Biochemist: The target is the small, acid-soluble spore protein Tlp.

Target sequence: MTKNQNQYQQPNPDDRSDNVEKLQDMVQNTIENIEEAEASMEFASGEDKQRIKEKNARREQSIEAFRNEIQDESAARQNGYRS

Starting minibinder: SDEGLSPEEREERRRALRRFRSALKGNVRRFRGAIERLKSLGMGKQHIRRSFEIFLRITEGLVRLAAPLVPKRDRERLARIYQELALRIYREAQ

A model of the two together, with the target as the first chain:
């Protein structure tokens, strides 16, 4: 028997106050990794450049996913505790 | 100085200078883009400050990578130019 998994089981509102900040920190970390990799690529071989470009493309996808999550969490913060 | 360099060494130095300048310019461009992205995500002054600190760290790394082939005077002058530009961008973003 599993416990009720109602998608609207919200703890108190303060638990959501730092989800956006945590996601924002993840975005910042990912941007930093992209910038450091881009700089190192300036002096890398052609094969290393391609590998770095592919990894940075995945990092860009992660940023887009974090952006969508930030938007969802921001909307939930405004709506989920008032309705 | 170029004193005592072979033609090949002089050409290699010119290529390294161009790559170093391009890398410094690219670092500023990415820093400006990062600020715009951070703002679009509702991220504020502490994240923008962290981005500037990362810009400075990357600049130091580029200077070290350029050191074998780019004269110290040129490295320091170019790094300062782009650091001053980034500082202006940073101050305007705060």
């Amino acid at each position: 028997m599993t416990k009720n998994q109602n998608q609207y089981q919200q703890p108190n509102p303060d638990d959501r106050s730092d989800n956006v900040e945590k996601l924002q920190d993840m975005v910042q970390n990912t941007i930093e990794n992209i910038e450091e990799a881009e700089a190192s690529m300036e002096f890398a071989s052609g094969e290393d450049k391609q590998r770095i470009k592919e990894k940075n493309a995945r990092r860009e996808q992660s940023i887009e996913a974090f952006r969508n999550e930030i938007q969802d969490e921001s909307a939930a913060r405004q709506n989920g505790y008032r309705s | 100085s170029d004193e005592g360099l072979s033609p090949e060494e002089r050409e290699e130095r010119r290529r390294a200078l161009r790559r170093f300048r391009s890398a410094l310019k690219g670092n500023v461009r990415r820093f400006r883009g990062a600020i715009e992205r951070l703002k679009s995500l509702g991220m504020g002054k502490q994240h923008i400050r962290r981005s500037f600190e990362i810009f400075l760290r990357i600049t130091e790394g580029l200077v070290r990578l350029a050191a074998p082939l780019v004269p110290k005077r040129d490295r320091e002058r170019l790094a300062r130019i782009y650091q001053e530009l980034a500082l202006r961008i940073y101050r305007e973003a705060q």

Structural biologist: All structures and outcomes here come from comparing computed complexes, and none is measured.

Biochemist: The first step is p.Gly42Glu, at a binder loop glycine that grazes target Gln24. Would the binder lose grip?

Structural biologist: Yes, its predicted grip loosens. Glutamate finds no lasting partner, and the loop may need glycine's flexibility. We keep the starting design.

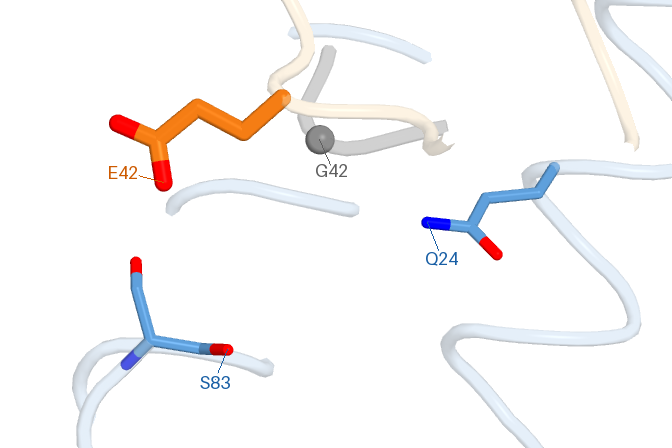
Binder p.Gly42Glu with target Gln24 and Ser83, showing the old side chain in gray, the new in orange and target residues in blue. Each close-up shows one of several predicted models, with close polar atoms joined by dashes; a bond that most other predictions lack is treated as absent in the text.

Biochemist: In binder helix 2, His47 hydrogen-bonds to target Asp25 and meets Gln28 through packing and a backbone hydrogen bond. Is p.His47Asp a good or bad idea?

Structural biologist: Bad; predicted binding drops sharply. No reliable bound arrangement emerges, perhaps because aspartate repels target Asp25.

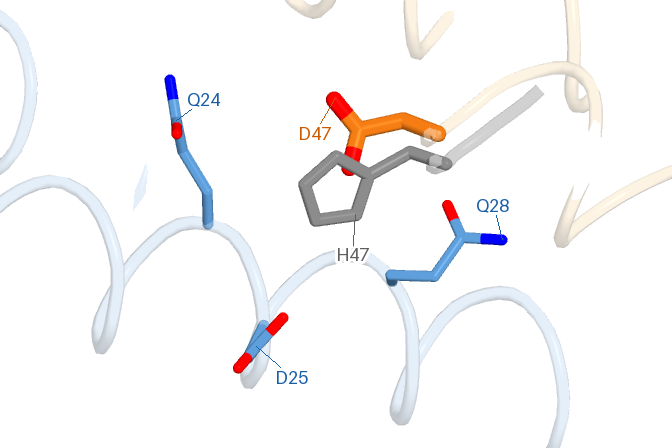
Binder p.His47Asp with target Gln24, Asp25 and Gln28.

Biochemist: The binder's loop residue Met43 rests against target Gln24. Does p.Met43His enhance affinity, reduce it or leave it alone?

Structural biologist: It greatly reduces predicted affinity. The binder cannot be placed with confidence; a rigid, polar ring may fit poorly where flexible methionine sits.

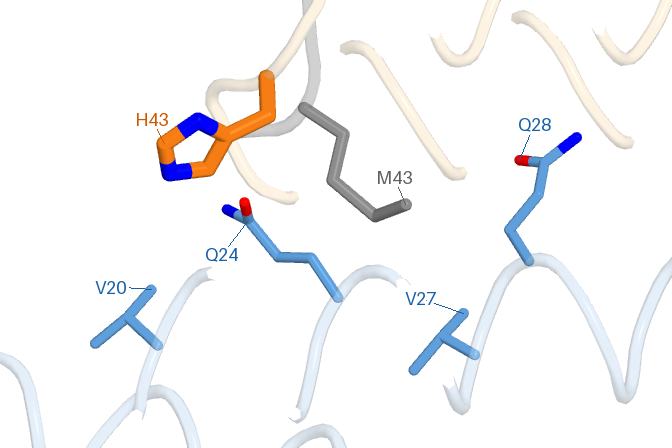
Binder p.Met43His, overlaid on the earlier design's pose, with target Val20, Gln24, Val27 and Gln28.

Biochemist: Back at the glycine brushing target Gln24, does p.Gly42Ala tighten or loosen binding?

Structural biologist: It loosens it, going by the prediction. Alanine still brushes Gln24, and new contacts elsewhere don't compensate. Since even a methyl group costs something, the loop probably prefers glycine's backbone freedom.

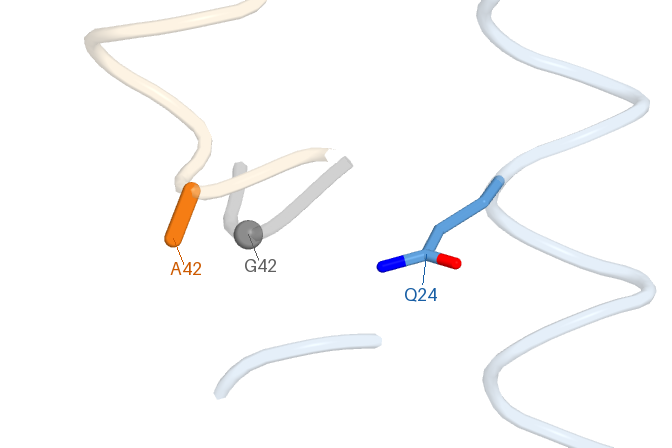
Binder p.Gly42Ala with target Gln24.

Biochemist: Ile58 in binder helix 2 lies against target Glu35 and Glu36. My colleague thinks p.Ile58Arg binds more poorly. Do you agree?

Structural biologist: No, it is predicted to bind more strongly and becomes the best design so far. Arginine forms a salt bridge with target Glu35. Matching this acidic patch apparently outweighs lost contacts with target Glu42 and Val27.

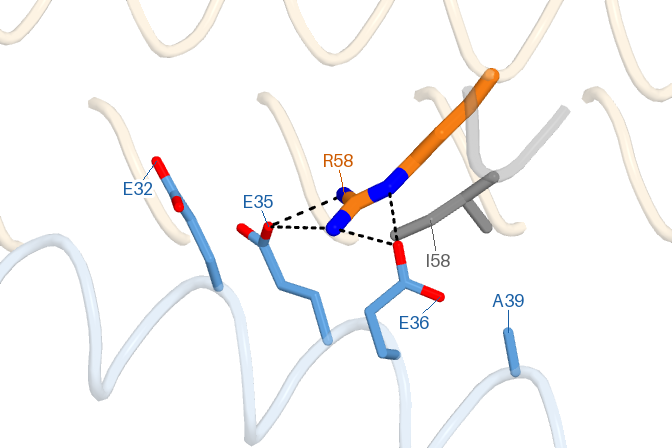
Binder p.Ile58Arg with target Glu32, Glu35, Glu36 and Ala39.

Biochemist: Leu38 in binder helix 1 now only skims target Gln28 and Ile31. True or false: adding p.Leu38Arg leaves binding about equal?

Structural biologist: False; modelled binding is far worse. Arginine pairs with target Glu35, as does binder Arg37, which leaves target Ile63. The added charge may draw the interface out of its favored alignment.

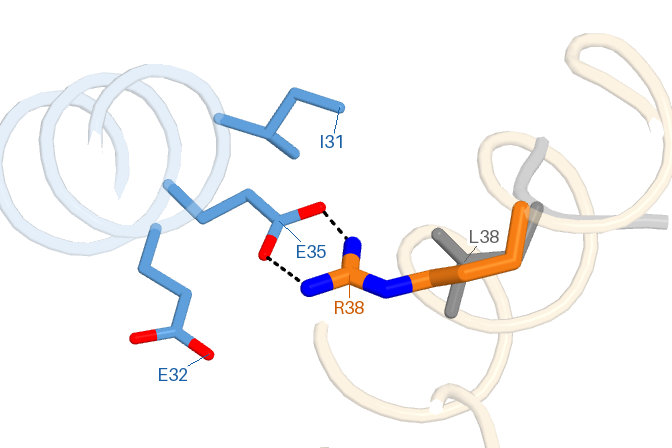
Binder p.Leu38Arg, with the old binder overlaid on the new pose, beside target Ile31, Glu32 and Glu35.

Biochemist: Arg30 in binder helix 1 leans on target Glu35 and Ala39. Would p.Arg30Lys cost grip?

Structural biologist: Yes, a great deal, in the prediction. Lysine keeps the charge and the Glu35 contact but loses Ala39. Arginine's reach may matter, though the contacts hardly explain so large a drop.

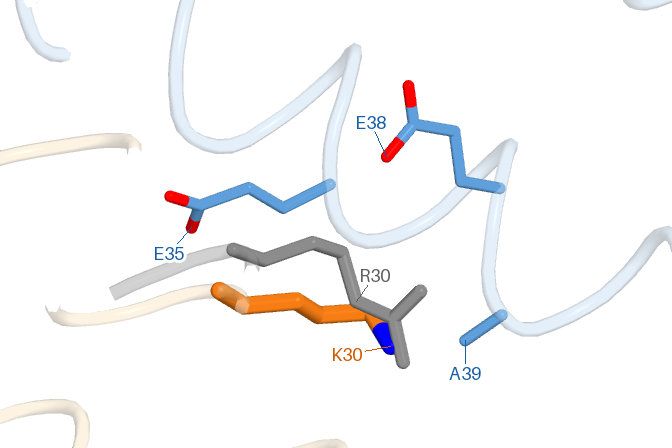
Binder p.Arg30Lys with target Glu35, Glu38 and Ala39.

Biochemist: What about p.Leu38Tyr, replacing the leucine that skims target Gln28 and Ile31: good idea or bad?

Structural biologist: Good; predicted affinity rises, and Tyr38 joins Arg58 in the best design so far. The ring settles against both target residues, probably filling space that leucine leaves open. Nearby, binder Leu41 and Gly42 gain backbone hydrogen bonds to target Gln24, and Leu41 regains target Val27.

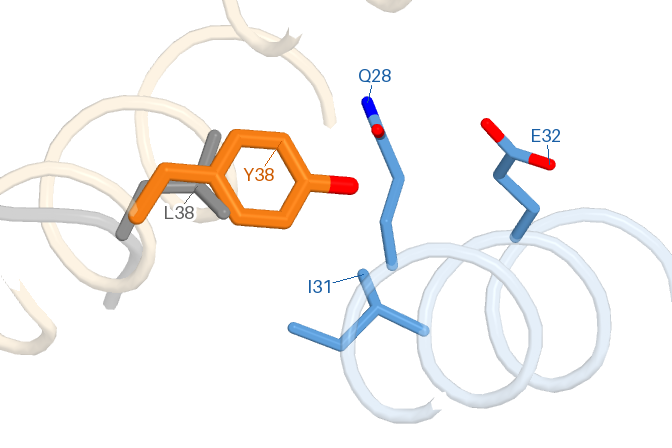
Binder p.Leu38Tyr with target Gln28, Ile31 and Glu32.

Biochemist: With that tyrosine seated on target Gln28 and Ile31, how would you categorise p.Tyr38Trp?

Structural biologist: As strongly affinity-reducing, by prediction. No dependable complex emerges, suggesting that the larger double ring doesn't fit. Tyrosine stays.

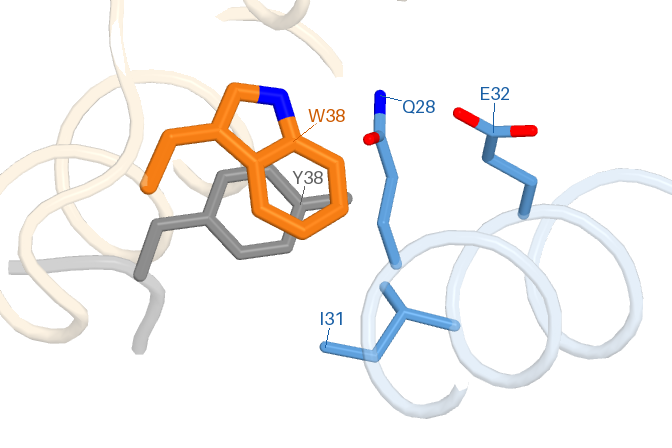
Binder p.Tyr38Trp with target Gln28, Ile31 and Glu32.

Biochemist: Leu65 in binder helix 2 has no persistent target contact at this stage. Is binding tighter or looser with p.Leu65Arg?

Structural biologist: Seemingly neither, as modelled. Arginine finds no stable partner either, which probably explains the indifference. We keep leucine.

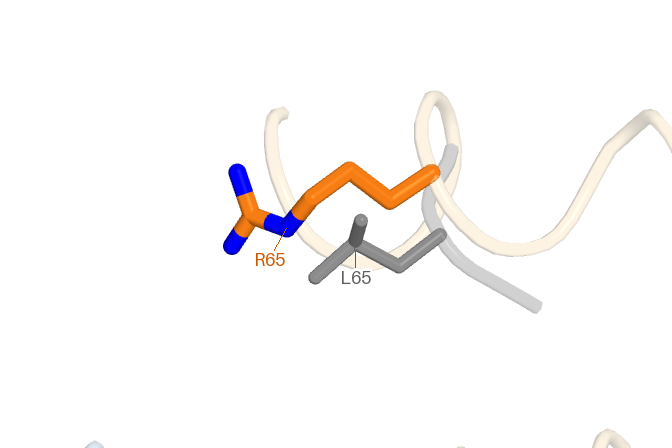
Binder p.Leu65Arg, with no target residue near enough to draw.

Biochemist: Binder His47 still engages target Asp25 and Gln28. Is my colleague right to expect poorer binding from p.His47Ser?

Structural biologist: Yes, predicted binding is weaker. Serine hydrogen-bonds to Gln28 but loses histidine's packing there and its bond to Asp25. Although binder Arg50 picks up Asp25, binder Gly42 lets go of target Gln24. Serine seems too short to do histidine's whole job.

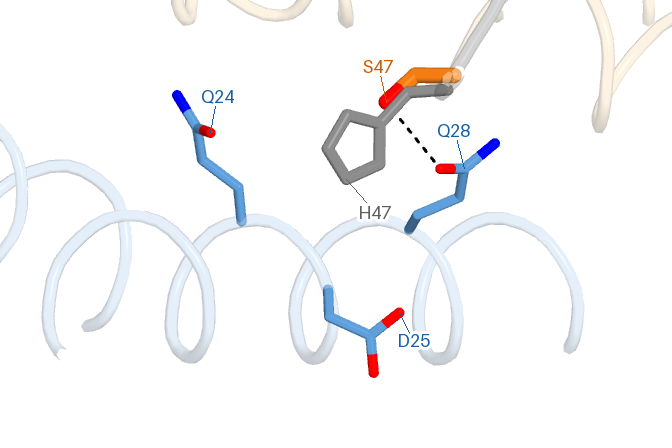
Binder p.His47Ser with target Gln24, Asp25 and Gln28.

Biochemist: Binder Arg58 now forms salt bridges with target Glu35 and Glu36 and hydrogen-bonds to the backbone of Glu32. Claim: p.Arg58Leu binds about as well as the best design so far. True or false?

Structural biologist: False; computed binding is much worse. Leucine touches target Glu35, Glu36 and Ala39 but cannot make those polar bonds, and the binder's backbone bonds to target Gln24 also vanish. Like isoleucine, it seems a poor match for an acidic patch.

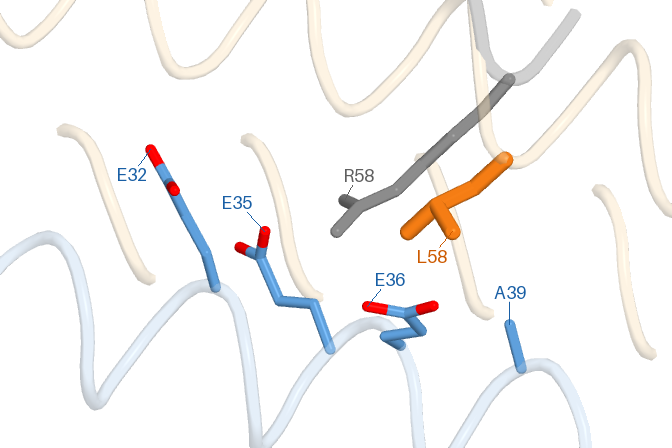
Binder p.Arg58Leu with target Glu32, Glu35, Glu36 and Ala39.

Biochemist: Leu41 in binder helix 1 nestles against target Val27 and Arg67, while its backbone bonds to Gln24. Would p.Leu41Gln loosen the grip?

Structural biologist: Yes, the expected grip is far looser, and the binder's placement becomes uncertain. A polar amide probably suits this spot less well than a hydrophobic side chain.

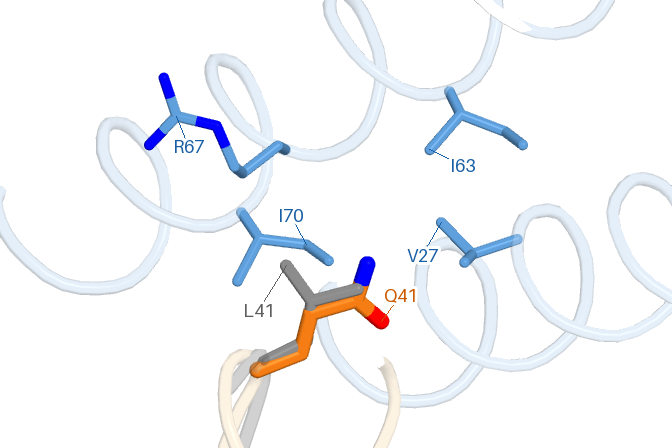
Binder p.Leu41Gln, overlaid on the earlier design's pose, with target Val27, Ile63, Arg67 and Ile70.

Biochemist: The substitution p.Arg30Tyr replaces the arginine lying over target Glu35 and Ala39. Good idea or bad?

Structural biologist: Bad; predicted binding drops. Tyrosine touches target Glu35 and Glu38 and hydrogen-bonds to the latter, while binder His47 loses its bond to target Asp25. Like lysine, tyrosine misses Ala39, so arginine's shape may matter beyond its charge.

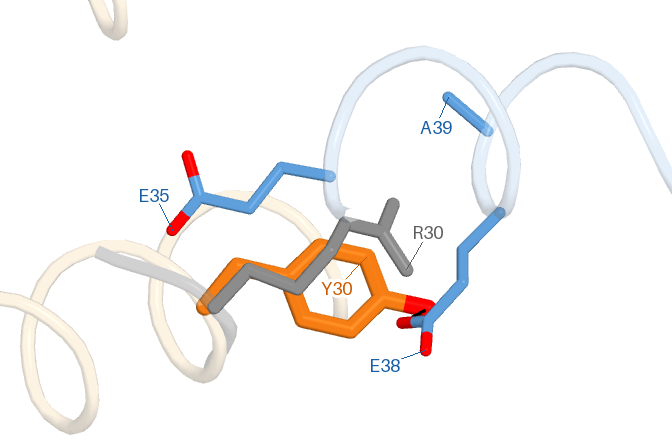
Binder p.Arg30Tyr with target Glu35, Glu38 and Ala39.

Biochemist: Categorise p.Met43Ala, at the loop methionine against target Gln24: enhancing, reducing or neutral?

Structural biologist: Sharply affinity-reducing, as computed. There is no trustworthy arrangement to inspect, but alanine may be too short to supply methionine's packing.

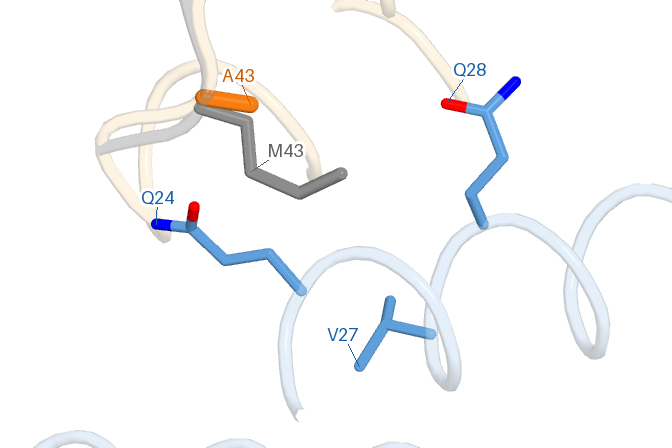
Binder p.Met43Ala with target Gln24, Val27 and Gln28.

Biochemist: And with p.Met43Thr, at that same contact with target Gln24, is binding tightened or loosened?

Structural biologist: Greatly loosened, the prediction suggests, again without a convincing complex. Taken with histidine and alanine, threonine hints that this position needs a long, flexible, nonpolar side chain.

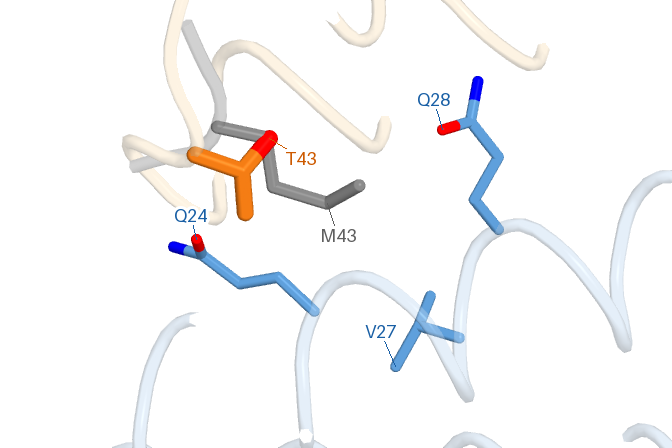
Binder p.Met43Thr, overlaid on the earlier design's pose, with target Gln24, Val27 and Gln28.

Biochemist: Binder Leu41 contacts target Gln24, Val27 and Arg67. My colleague expects p.Leu41Ala to bind more poorly. Your opinion?

Structural biologist: The prediction agrees, by a wide margin. Alanine only grazes those residues and target Ile70, and the backbone bond to Gln24 goes. Alongside glutamine, this suggests that both bulk and hydrophobicity count here.

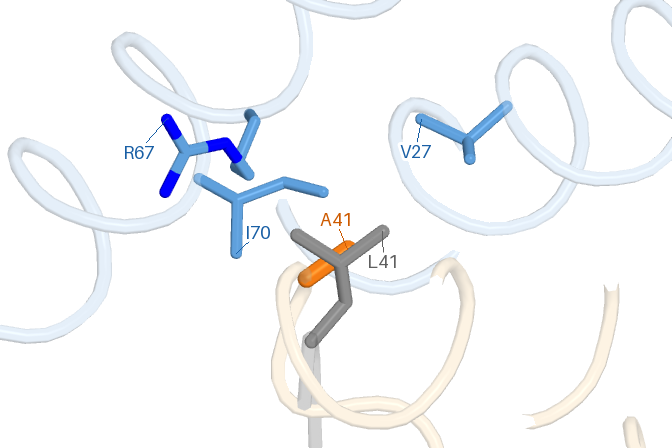
Binder p.Leu41Ala with target Val27, Arg67 and Ile70.

Biochemist: Which design comes out best overall?

Structural biologist: The one carrying p.Ile58Arg and p.Leu38Tyr. It is predicted to bind far better than the start, with a confidently modelled interface.

Final sequence: SDEGLSPEEREERRRALRRFRSALKGNVRRFRGAIERYKSLGMGKQHIRRSFEIFLRRTEGLVRLAAPLVPKRDRERLARIYQELALRIYREAQ

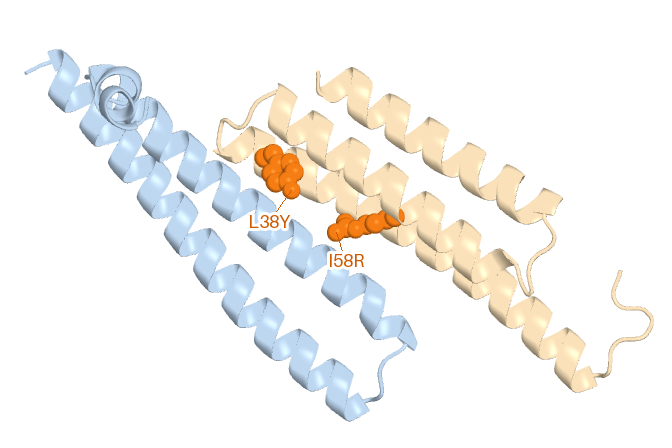
The whole final complex, with the target pale blue, the binder pale orange and the side chains from p.Leu38Tyr and p.Ile58Arg as orange spheres.

Biochemist: So what does this target want from a binder?

Structural biologist: The predictions favor well-placed positive charge beside snug packing. For charge, binder Arg58 meets target Glu35 and Glu36. For packing, Tyr38 covers target Gln28 and Ile31, hydrophobic Leu41 sits against target Val27 and Arg67, and long Arg30 spans target Glu35 and Ala39. The binder's loop does best with flexible Gly42 and Met43 at target Gln24, followed by His47 linking target Asp25 and Gln28.

Binder Arg37 and Arg50 also form salt bridges, with target Glu60 and Glu32 respectively, and binder Ile54 rests on Glu32, though no step tests these positions.

In the binder, the predictions argue against an acid or a small side chain at 47, an aliphatic residue at 58, a small or polar one at 41, and replacing Arg30, Gly42 or Met43. Extra charge or bulk is favored only where it fits: arginine and tryptophan both fare badly at 38, and arginine adds nothing at 65.